Researcher: The target is a Clostridium gamma-glutamylcyclotransferase AIG2-like domain-containing protein.

Target sequence: MLEKDQIKVFTYGSLREGFFNYNKYLKGKVIKNRPAKVKDFILYHMPYKGYPAVLKGHGEVYGEVMTLSDYNEVMSAVDEMEGFISKGNPSNEYNKDLVEVLYEDGTKELCYSYIYNKEKDINFDKEAILVNSGDWKLYKQYSGIE

Starting minibinder: MSESEEFEERRRKALEVLEKLKERAPAKKPFENMIDDVKNAKTPEELEEVLEQYKENLEEIIKFLKKKEQ

The two are predicted to dock like this:
Amino acid sequence: MLEKDQIKVFTYGSLREGFFNYNKYLKGKVIKNRPAKVKDFILYHMPYKGYPAVLKGHGEVYGEVMTLSDYNEVMSAVDEMEGFISKGNPSNEYNKDLVEVLYEDGTKELCYSYIYNKEKDINFDKEAILVNSGDWKLYKQYSGIE
Amino acid sequence: MSESEEFEERRRKALEVLEKLKERAPAKKPFENMIDDVKNAKTPEELEEVLEQYKENLEEIIKFLKKKEQ
């Protein structure tokens, strides 16, 4: 797939550069990495899992849009890692959806991102932590101090 | 012990620790991923890379479990 024709992926958590799933799935496969945010989403951290969740709601979530080499192979592996089985499957851990990202220069793009399926997680309402900044990279930097 | 025996023992011990943590943890899926990667490591170098990739995540979950047990 040509770089310019792909539906890119917006990452907000462990797939971001510097975190464990980037190193496993994306390192050496990222042609371009652009800072971006999404509106009308809320970021949570799940300490019982060690990674974040994004849900629809009133807020903003910061992340990175990645243009990928070996697109079909990489996206298939990422889908499996995220527990995305198929569209609309109630067993999905994360749902792969199109989201509108906003870049720093004010331009917009529709990208894939992985929206958490909290309906299958009995621990979420009690244990998940709201990330007020909307930025999991920032959250991990300050929580690591403690 | 031979290099092959040391590798298998290292992997076995890693799996044992991960399985014990999985039993205590409220969510099993993060450990299933870690366990799969440890099982699929074919060399000592691959195993150490896998363990290093998960180190921070494991440390946080262990800290969470310790807080819940207080």
């Amino acid at each position: 797939m040509l770089e310019k024709d792909q539906i890119k992926v917006f990452t907000y958590g462990s797939l971001r550069e510097g975190f464990f799933n980037y190193n496993k799935y994306l390192k050496g496969k990222v042609i371009k990495n652009r800072p971006a945010k999404v509106k009308d989403f809320i970021l949570y951290h799940m300490p019982y899992k060690g990674y974040p969740a994004v849900l629809k709601g009133h807020g903003e979530v910061y992340g990175e849009v990645m243009t990928l080499s070996d697109y079909n192979e990489v996206m298939s592996a990422v889908d499996e890692m995220e527990g995305f089985i198929s569209k609309g499957n109630p067993s999905n851990e994360y749902n792969k959806d199109l989201v509108e990202v906003l870049y720093e220069d004010g331009t917009k793009e529709l990208c894939y991102s992985y929206i958490y399926n909290k309906e299958k997680d009995i621990n979420f309402d009690k244990e998940a932590i709201l990330v007020n900044s909307g930025d999991w990279k920032l959250y991990k930097q300050y929580s690591g101090i403690e | 012990m031979s290099e092959s025996e040391e590798f298998e023992e290292r992997r076995r011990k890693a799996l044992e620790v991960l399985e014990k943590l999985k039993e205590r943890a409220p969510a099993k899926k993060p450990f299933e991923n870690m366990i799969d990667d440890v099982k699929n490591a074919k060399t000592p170098e691959e195993l150490e890379e896998v363990l290093e990739q998960y180190k921070e995540n494991l440390e946080e979950i262990i800290k969470f479990l310790k807080k819940k047990e207080q």

Modeller: All structures and outcomes here are computed predictions, not measurements.

Researcher: The first candidate makes A27→V, Y54→W, I61→Q and F64→M in the binder. On the target, A27 touches Y48 and K49, Y54 meets F20 and K24, I61 meets K49, and F64 covers P47, Y48 and E127. Is binding enhanced?

Modeller: No, predicted binding is greatly diminished. No reliable pose emerges, so the cause is unclear.

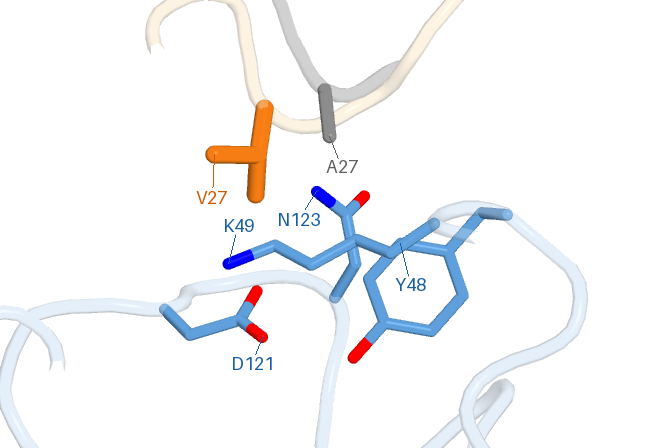
A27→V overlaid on the earlier pose near target Y48 and K49, with the old side chain gray, the new orange and target residues blue. Each close-up shows one of several predicted models, with close polar atoms joined by dashes; some don't hold up in repeat predictions, and the text doesn't count them.

Researcher: E60→N and K68→W replace residues that salt-bridge target K140 and E127, respectively. Would swapping the running best for this variant improve our hit?

Modeller: No, a predicted setback. Its placement is uncertain, though neither neutral replacement could keep a salt bridge.

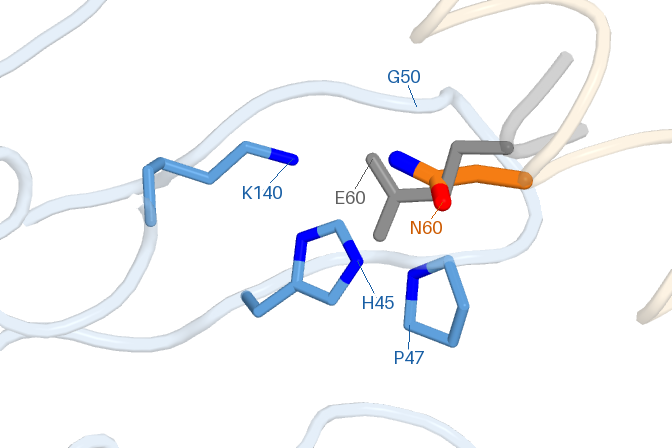
E60→N near target H45 and K140.

Researcher: Suppose the running best acquires I61→L, against target K49, and F64→K, against target P47, Y48 and E127. Which way would binding move?

Modeller: Sharply downward, the predictions say, with no dependable pose. Lysine may suit the proline and tyrosine rings poorly, but its effect isn't isolated.

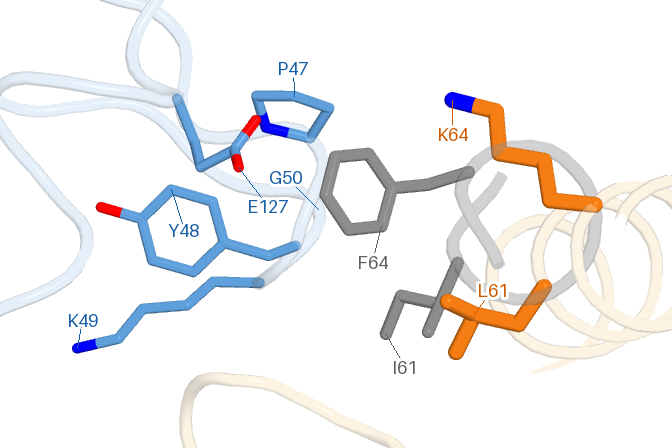
F64→K and I61→L overlaid on the earlier pose near target P47, Y48 and K49.

Researcher: K29→S, Y54→F, E60→K and F64→W change residues whose target neighbours include E93, F20, K140 and Y48, respectively. Are they worth keeping?

Modeller: No, predicted binding declines steeply. The pose is unresolved; repulsion between the new lysine and target K140 may contribute.

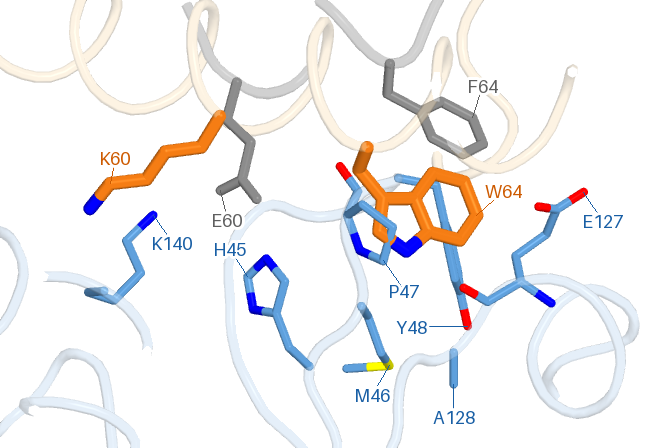
F64→W and E60→K overlaid on the earlier pose near target P47, Y48 and K140.

Researcher: Binder P26 touches target Y48 and N123, D37 pairs with target K24, and K67 has no steady partner. P26→I, D37→N and K67→R: good idea or bad?

Modeller: Bad idea; predicted binding drops. There is no trustworthy pose to explain why.

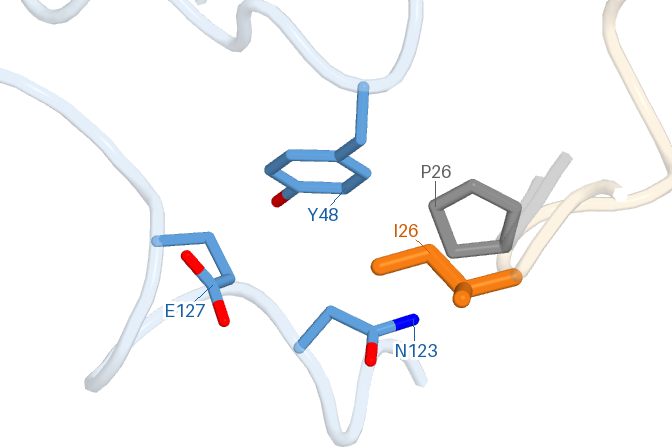
P26→I near target Y48 and N123.

Researcher: Binder Y54 and N57 both touch target F20, and hydrogen-bond to its K24 and K49 backbone, respectively. State whether Y54→Q with N57→Q is favourable.

Modeller: Strongly favourable in the predictions, making this the running best. Binder Q54 has no steady contact, Q57 keeps the backbone bond and reaches target G50, and Q53 now rests against target F20. Removing the bulky ring and lengthening the amide may let the helix seat better.

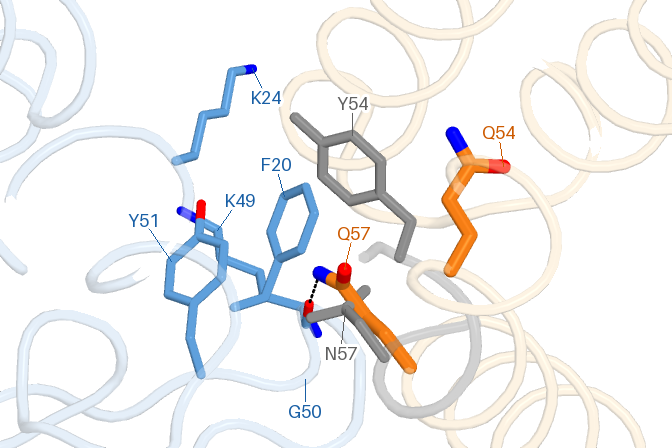
N57→Q and Y54→Q near target F20, K24, K49 and G50.

Researcher: Binder A27 touches target K49, and F64 still covers target P47, Y48 and E127. Is binding enhanced by A27→S with F64→V?

Modeller: No, it is predicted to be much diminished, without a clear pose. Added polarity at 27 or lost bulk at 64 could weaken packing.

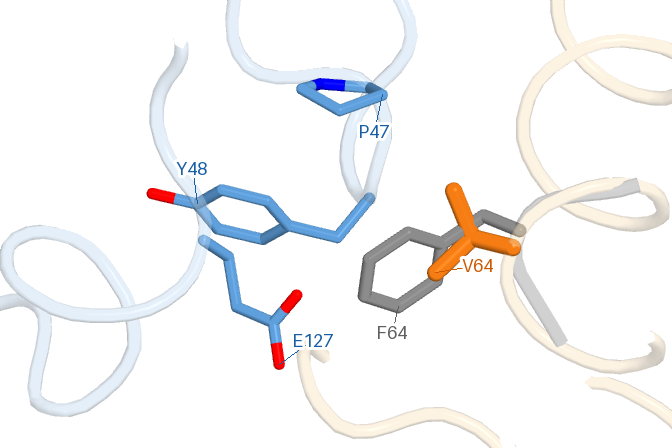
F64→V near target P47, Y48 and E127.

Researcher: Consider P26→I, D37→N, Q53→G and E60→D. On the target, P26 grazes Y48 and N123, D37 pairs with K24, Q53 touches F20, and E60 meets H45, P47 and K140. Would this swap improve our hit?

Modeller: Yes, a predicted improvement, and all four carry forward. Binder I26 rests against target Y48 and N123, N37 hydrogen-bonds to target K24, and D60 keeps the bridge to target K140. Glycine may make room for target F20, which binder Q54 now touches. P26→I and D37→N fare worse alongside K67→R, so context seems to matter.

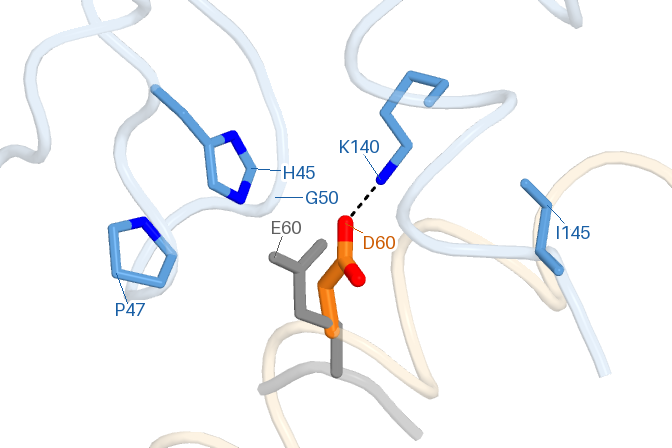
E60→D near target H45 and K140.

Researcher: Suppose the running best acquires A27→D, P30→A, G53→F and Q57→D. Binder G53 grazes target F20, and the other three contact target K49. Where would binding move?

Modeller: Far downward, by prediction, with no settled pose. Phenylalanine may crowd target F20, and aspartate cannot donate glutamine's hydrogen bond.

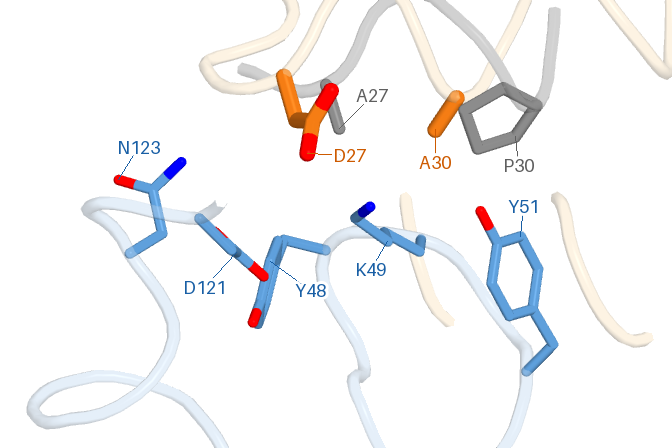
A27→D and P30→A near target Y48, K49 and Y51.

Researcher: N40→E and K67→R change residues without steady target contacts. Would they be worth adopting?

Modeller: Not especially; predicted binding barely changes, so the running best stays. Binder E40 bridges to target K24, and R67 brushes target P47. An exposed salt bridge may barely repay the cost of displacing water.

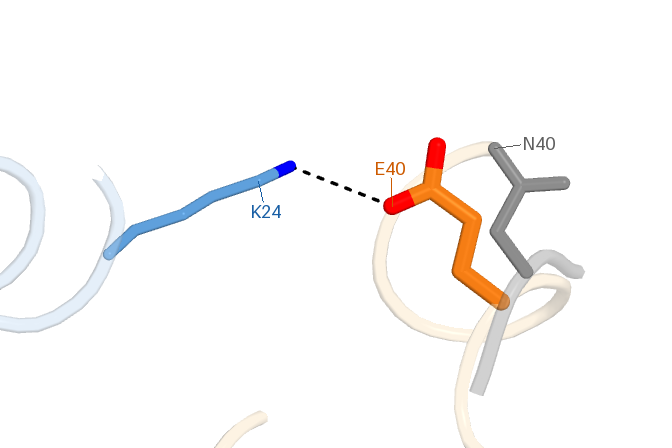
N40→E near target K24.

Researcher: Binder K29 pairs with target E93, E56 with target K140, and N40 with nothing steady. K29→R, N40→E and E56→D: good idea or bad?

Modeller: Good idea; predicted affinity rises, and this becomes the running best. Both bridges persist, binder E40 adds one to target K24, and R29 hydrogen-bonds to the backbone of target E80 and M81. Arginine's extra donors plausibly help, though no candidate isolates them.

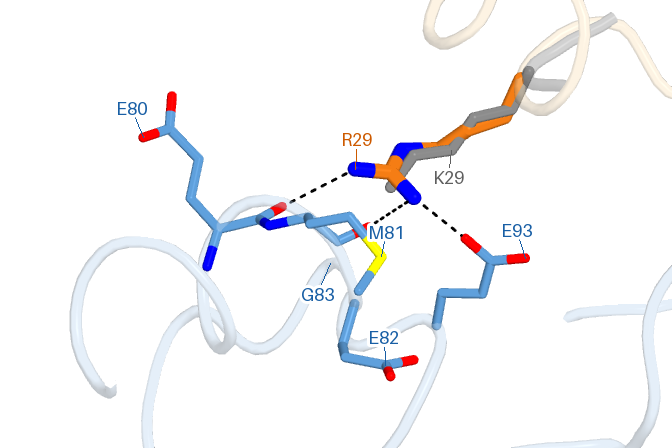
K29→R near target E80, M81 and E93.

Researcher: Binder N33 grazes target M81, D36 lacks a steady partner, G53 grazes target F20, and F64 covers target P47, Y48 and E127. State whether N33→L, D36→E, G53→S and F64→I are favourable together.

Modeller: Strongly unfavourable, as modelled, and the pose is uncertain. Crowding at 53 or altered packing at 64 could contribute.

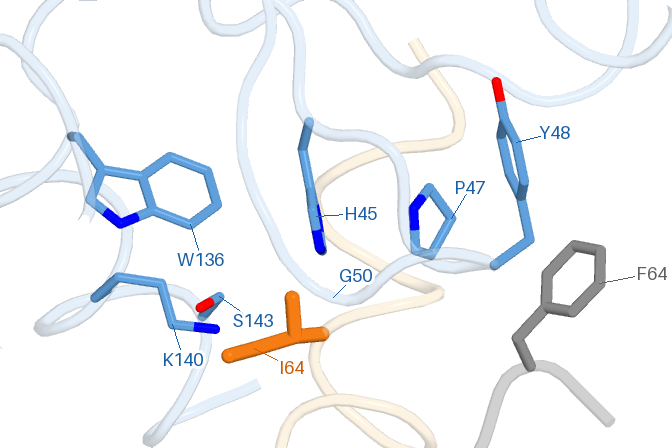
F64→I overlaid on the earlier pose near target P47 and Y48.

Researcher: V50→Y changes a contact with target F20, and F64→V removes the ring against target P47, Y48 and E127. Is binding enhanced?

Modeller: No, predicted binding is greatly diminished. Binder V64 reaches only target P47. Y50 touches target F20, but binder N37 and Q54 lose it, and E40 loses its bridge. The larger tyrosine may push its neighbours off the target.

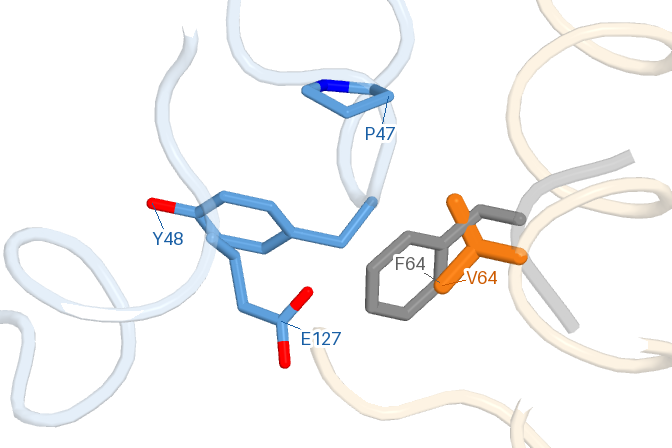
F64→V beside target P47, Y48 and E127.

Researcher: Take E23→A, N37→D, F64→V and L65→I. Binder E23 and L65 lack steady contacts, N37 touches target F20 and K24, and F64 covers its usual patch. Would swapping improve our hit?

Modeller: No, it's predicted to be a lateral change and isn't kept. Binder D37 bridges to target K24, and V64 touches target P47 and Y48. New contacts from binder I26, A27 and N33 may offset the missing ring.

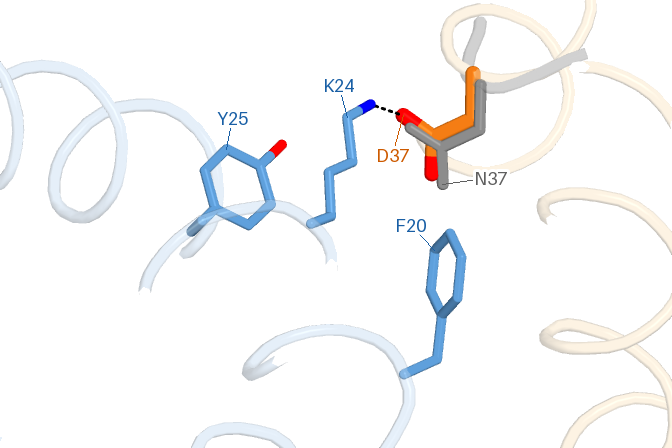
N37→D near target F20 and K24.

Researcher: Imagine A27→M, N33→Y, D56→R and K63→R. On the target, A27 touches K49, N33 grazes M81, D56 pairs with K140, and K63 with E146. Which direction would binding take?

Modeller: Steeply downward, the predictions suggest. Binder M27 and Y33 gain packing, but both salt bridges go, as does R29's bond to target M81. Placing positive R56 beside target K140 may be costly.

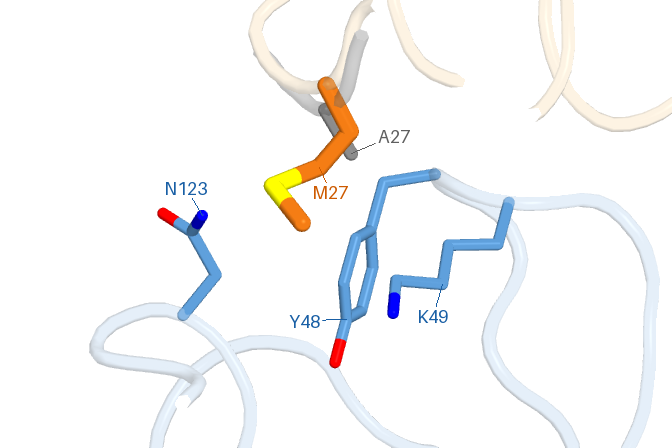
A27→M near target Y48 and K49.

Researcher: Next are A27→Q, P30→E, G53→V and D60→Q. On the target, A27 and P30 touch K49, G53 grazes F20, and D60 meets H45, G50 and K140. Worth keeping?

Modeller: No, expected binding declines severely, leaving no convincing pose. Larger side chains may not fit at 27 and 53, and glutamine forfeits the charge pairing at 60.

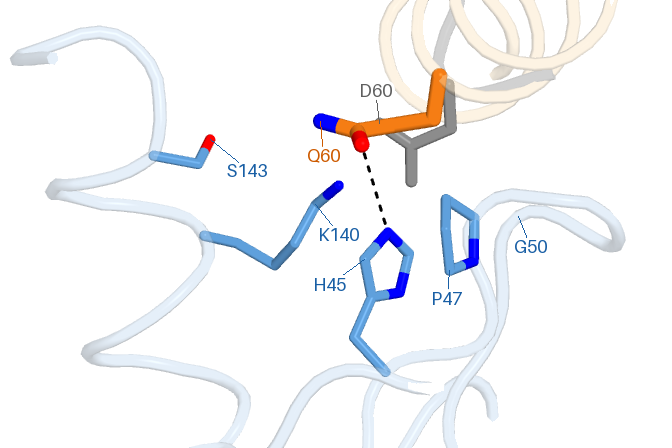
D60→Q near target H45, G50 and K140.

Researcher: Binder F64 covers target P47, Y48 and E127, while K67 has no steady partner. F64→V with K67→R: good idea or bad?

Modeller: Bad idea; computed binding drops. Binder V64 keeps target P47 and Y48 but misses E127, and R67 finds no partner. Valine's shorter reach, uncompensated here, is a likely cause.

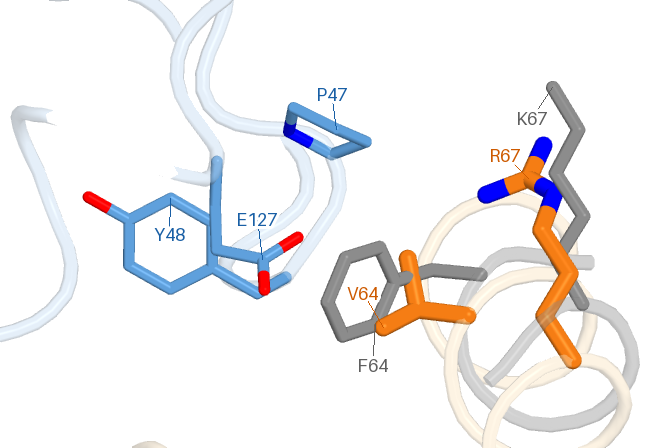
F64→V and K67→R with target P47, Y48 and E127.

Researcher: On the target, binder N33 grazes M81, N37 touches F20 and K24, K63 pairs with E146, and K68 pairs with E127 near K126. State whether N33→L, N37→D, K63→A and K68→L are favourable together.

Modeller: Neither; they look neutral in the predictions and aren't kept. Binder L33 still only grazes, D37 bridges to target K24, and the bridges from 63 and 68 vanish. Those may matter little, or be offset by the new bridge and relief of repulsion from target K126.

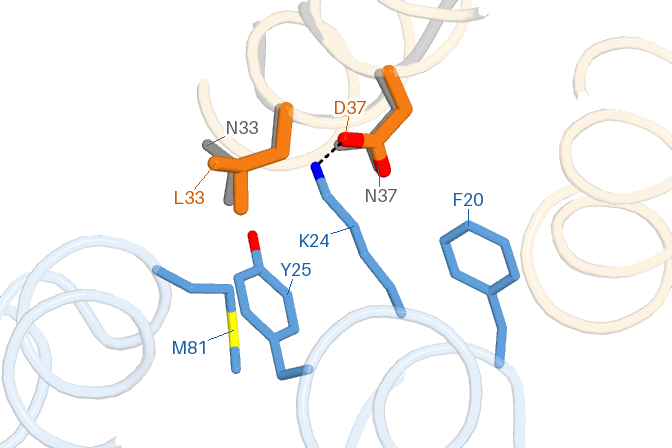
N37→D and N33→L near target F20, K24 and M81.

Researcher: Which design is best overall?

Modeller: The one carrying P26→I, K29→R, D37→N, N40→E, Q53→G, Y54→Q, E56→D, N57→Q and E60→D. It is predicted to bind far better than the start, with a confidently modelled interface.

Final sequence: MSESEEFEERRRKALEVLEKLKERAIAKRPFENMIDNVKEAKTPEELEEVLEGQKDQLEDIIKFLKKKEQ

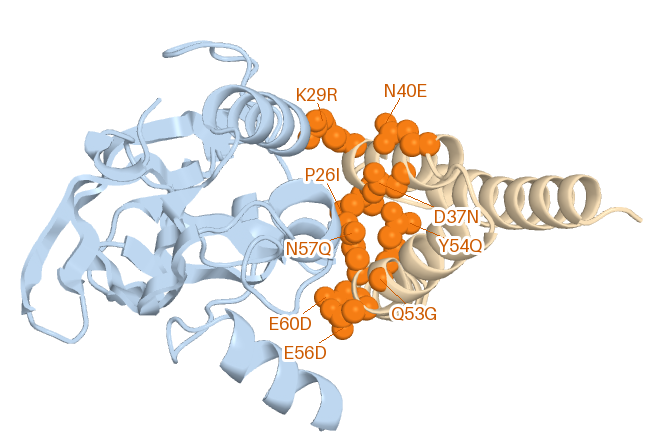
The final complex, with the target pale blue, the binder pale orange and side chains that differ from the start as orange spheres.

Researcher: What does this target want from a binder?

Modeller: The predictions favour nonpolar packing on target P47, Y48 and K49, supplied by binder I26 and A27 in the loop, P30 in the second helix, and I61 and F64 in the third. Around target F20, they favour modest side chains: binder N37, V50, G53 and Q54.

They also favour hydrogen-bond donors that reach the target's backbone, binder R29 and Q57, and acids facing its lysines: D56 and D60 at target K140 and, less clearly, E40 at target K24. Binder K63 and K68 appear more negotiable.

Mutations come in groups, so single-position lessons are inferences. Still, the predictions argue against enlarging binder 27, 50 or 53, putting positive charge at 56 or 60, and replacing F64, whose loss is at best neutral alongside other changes.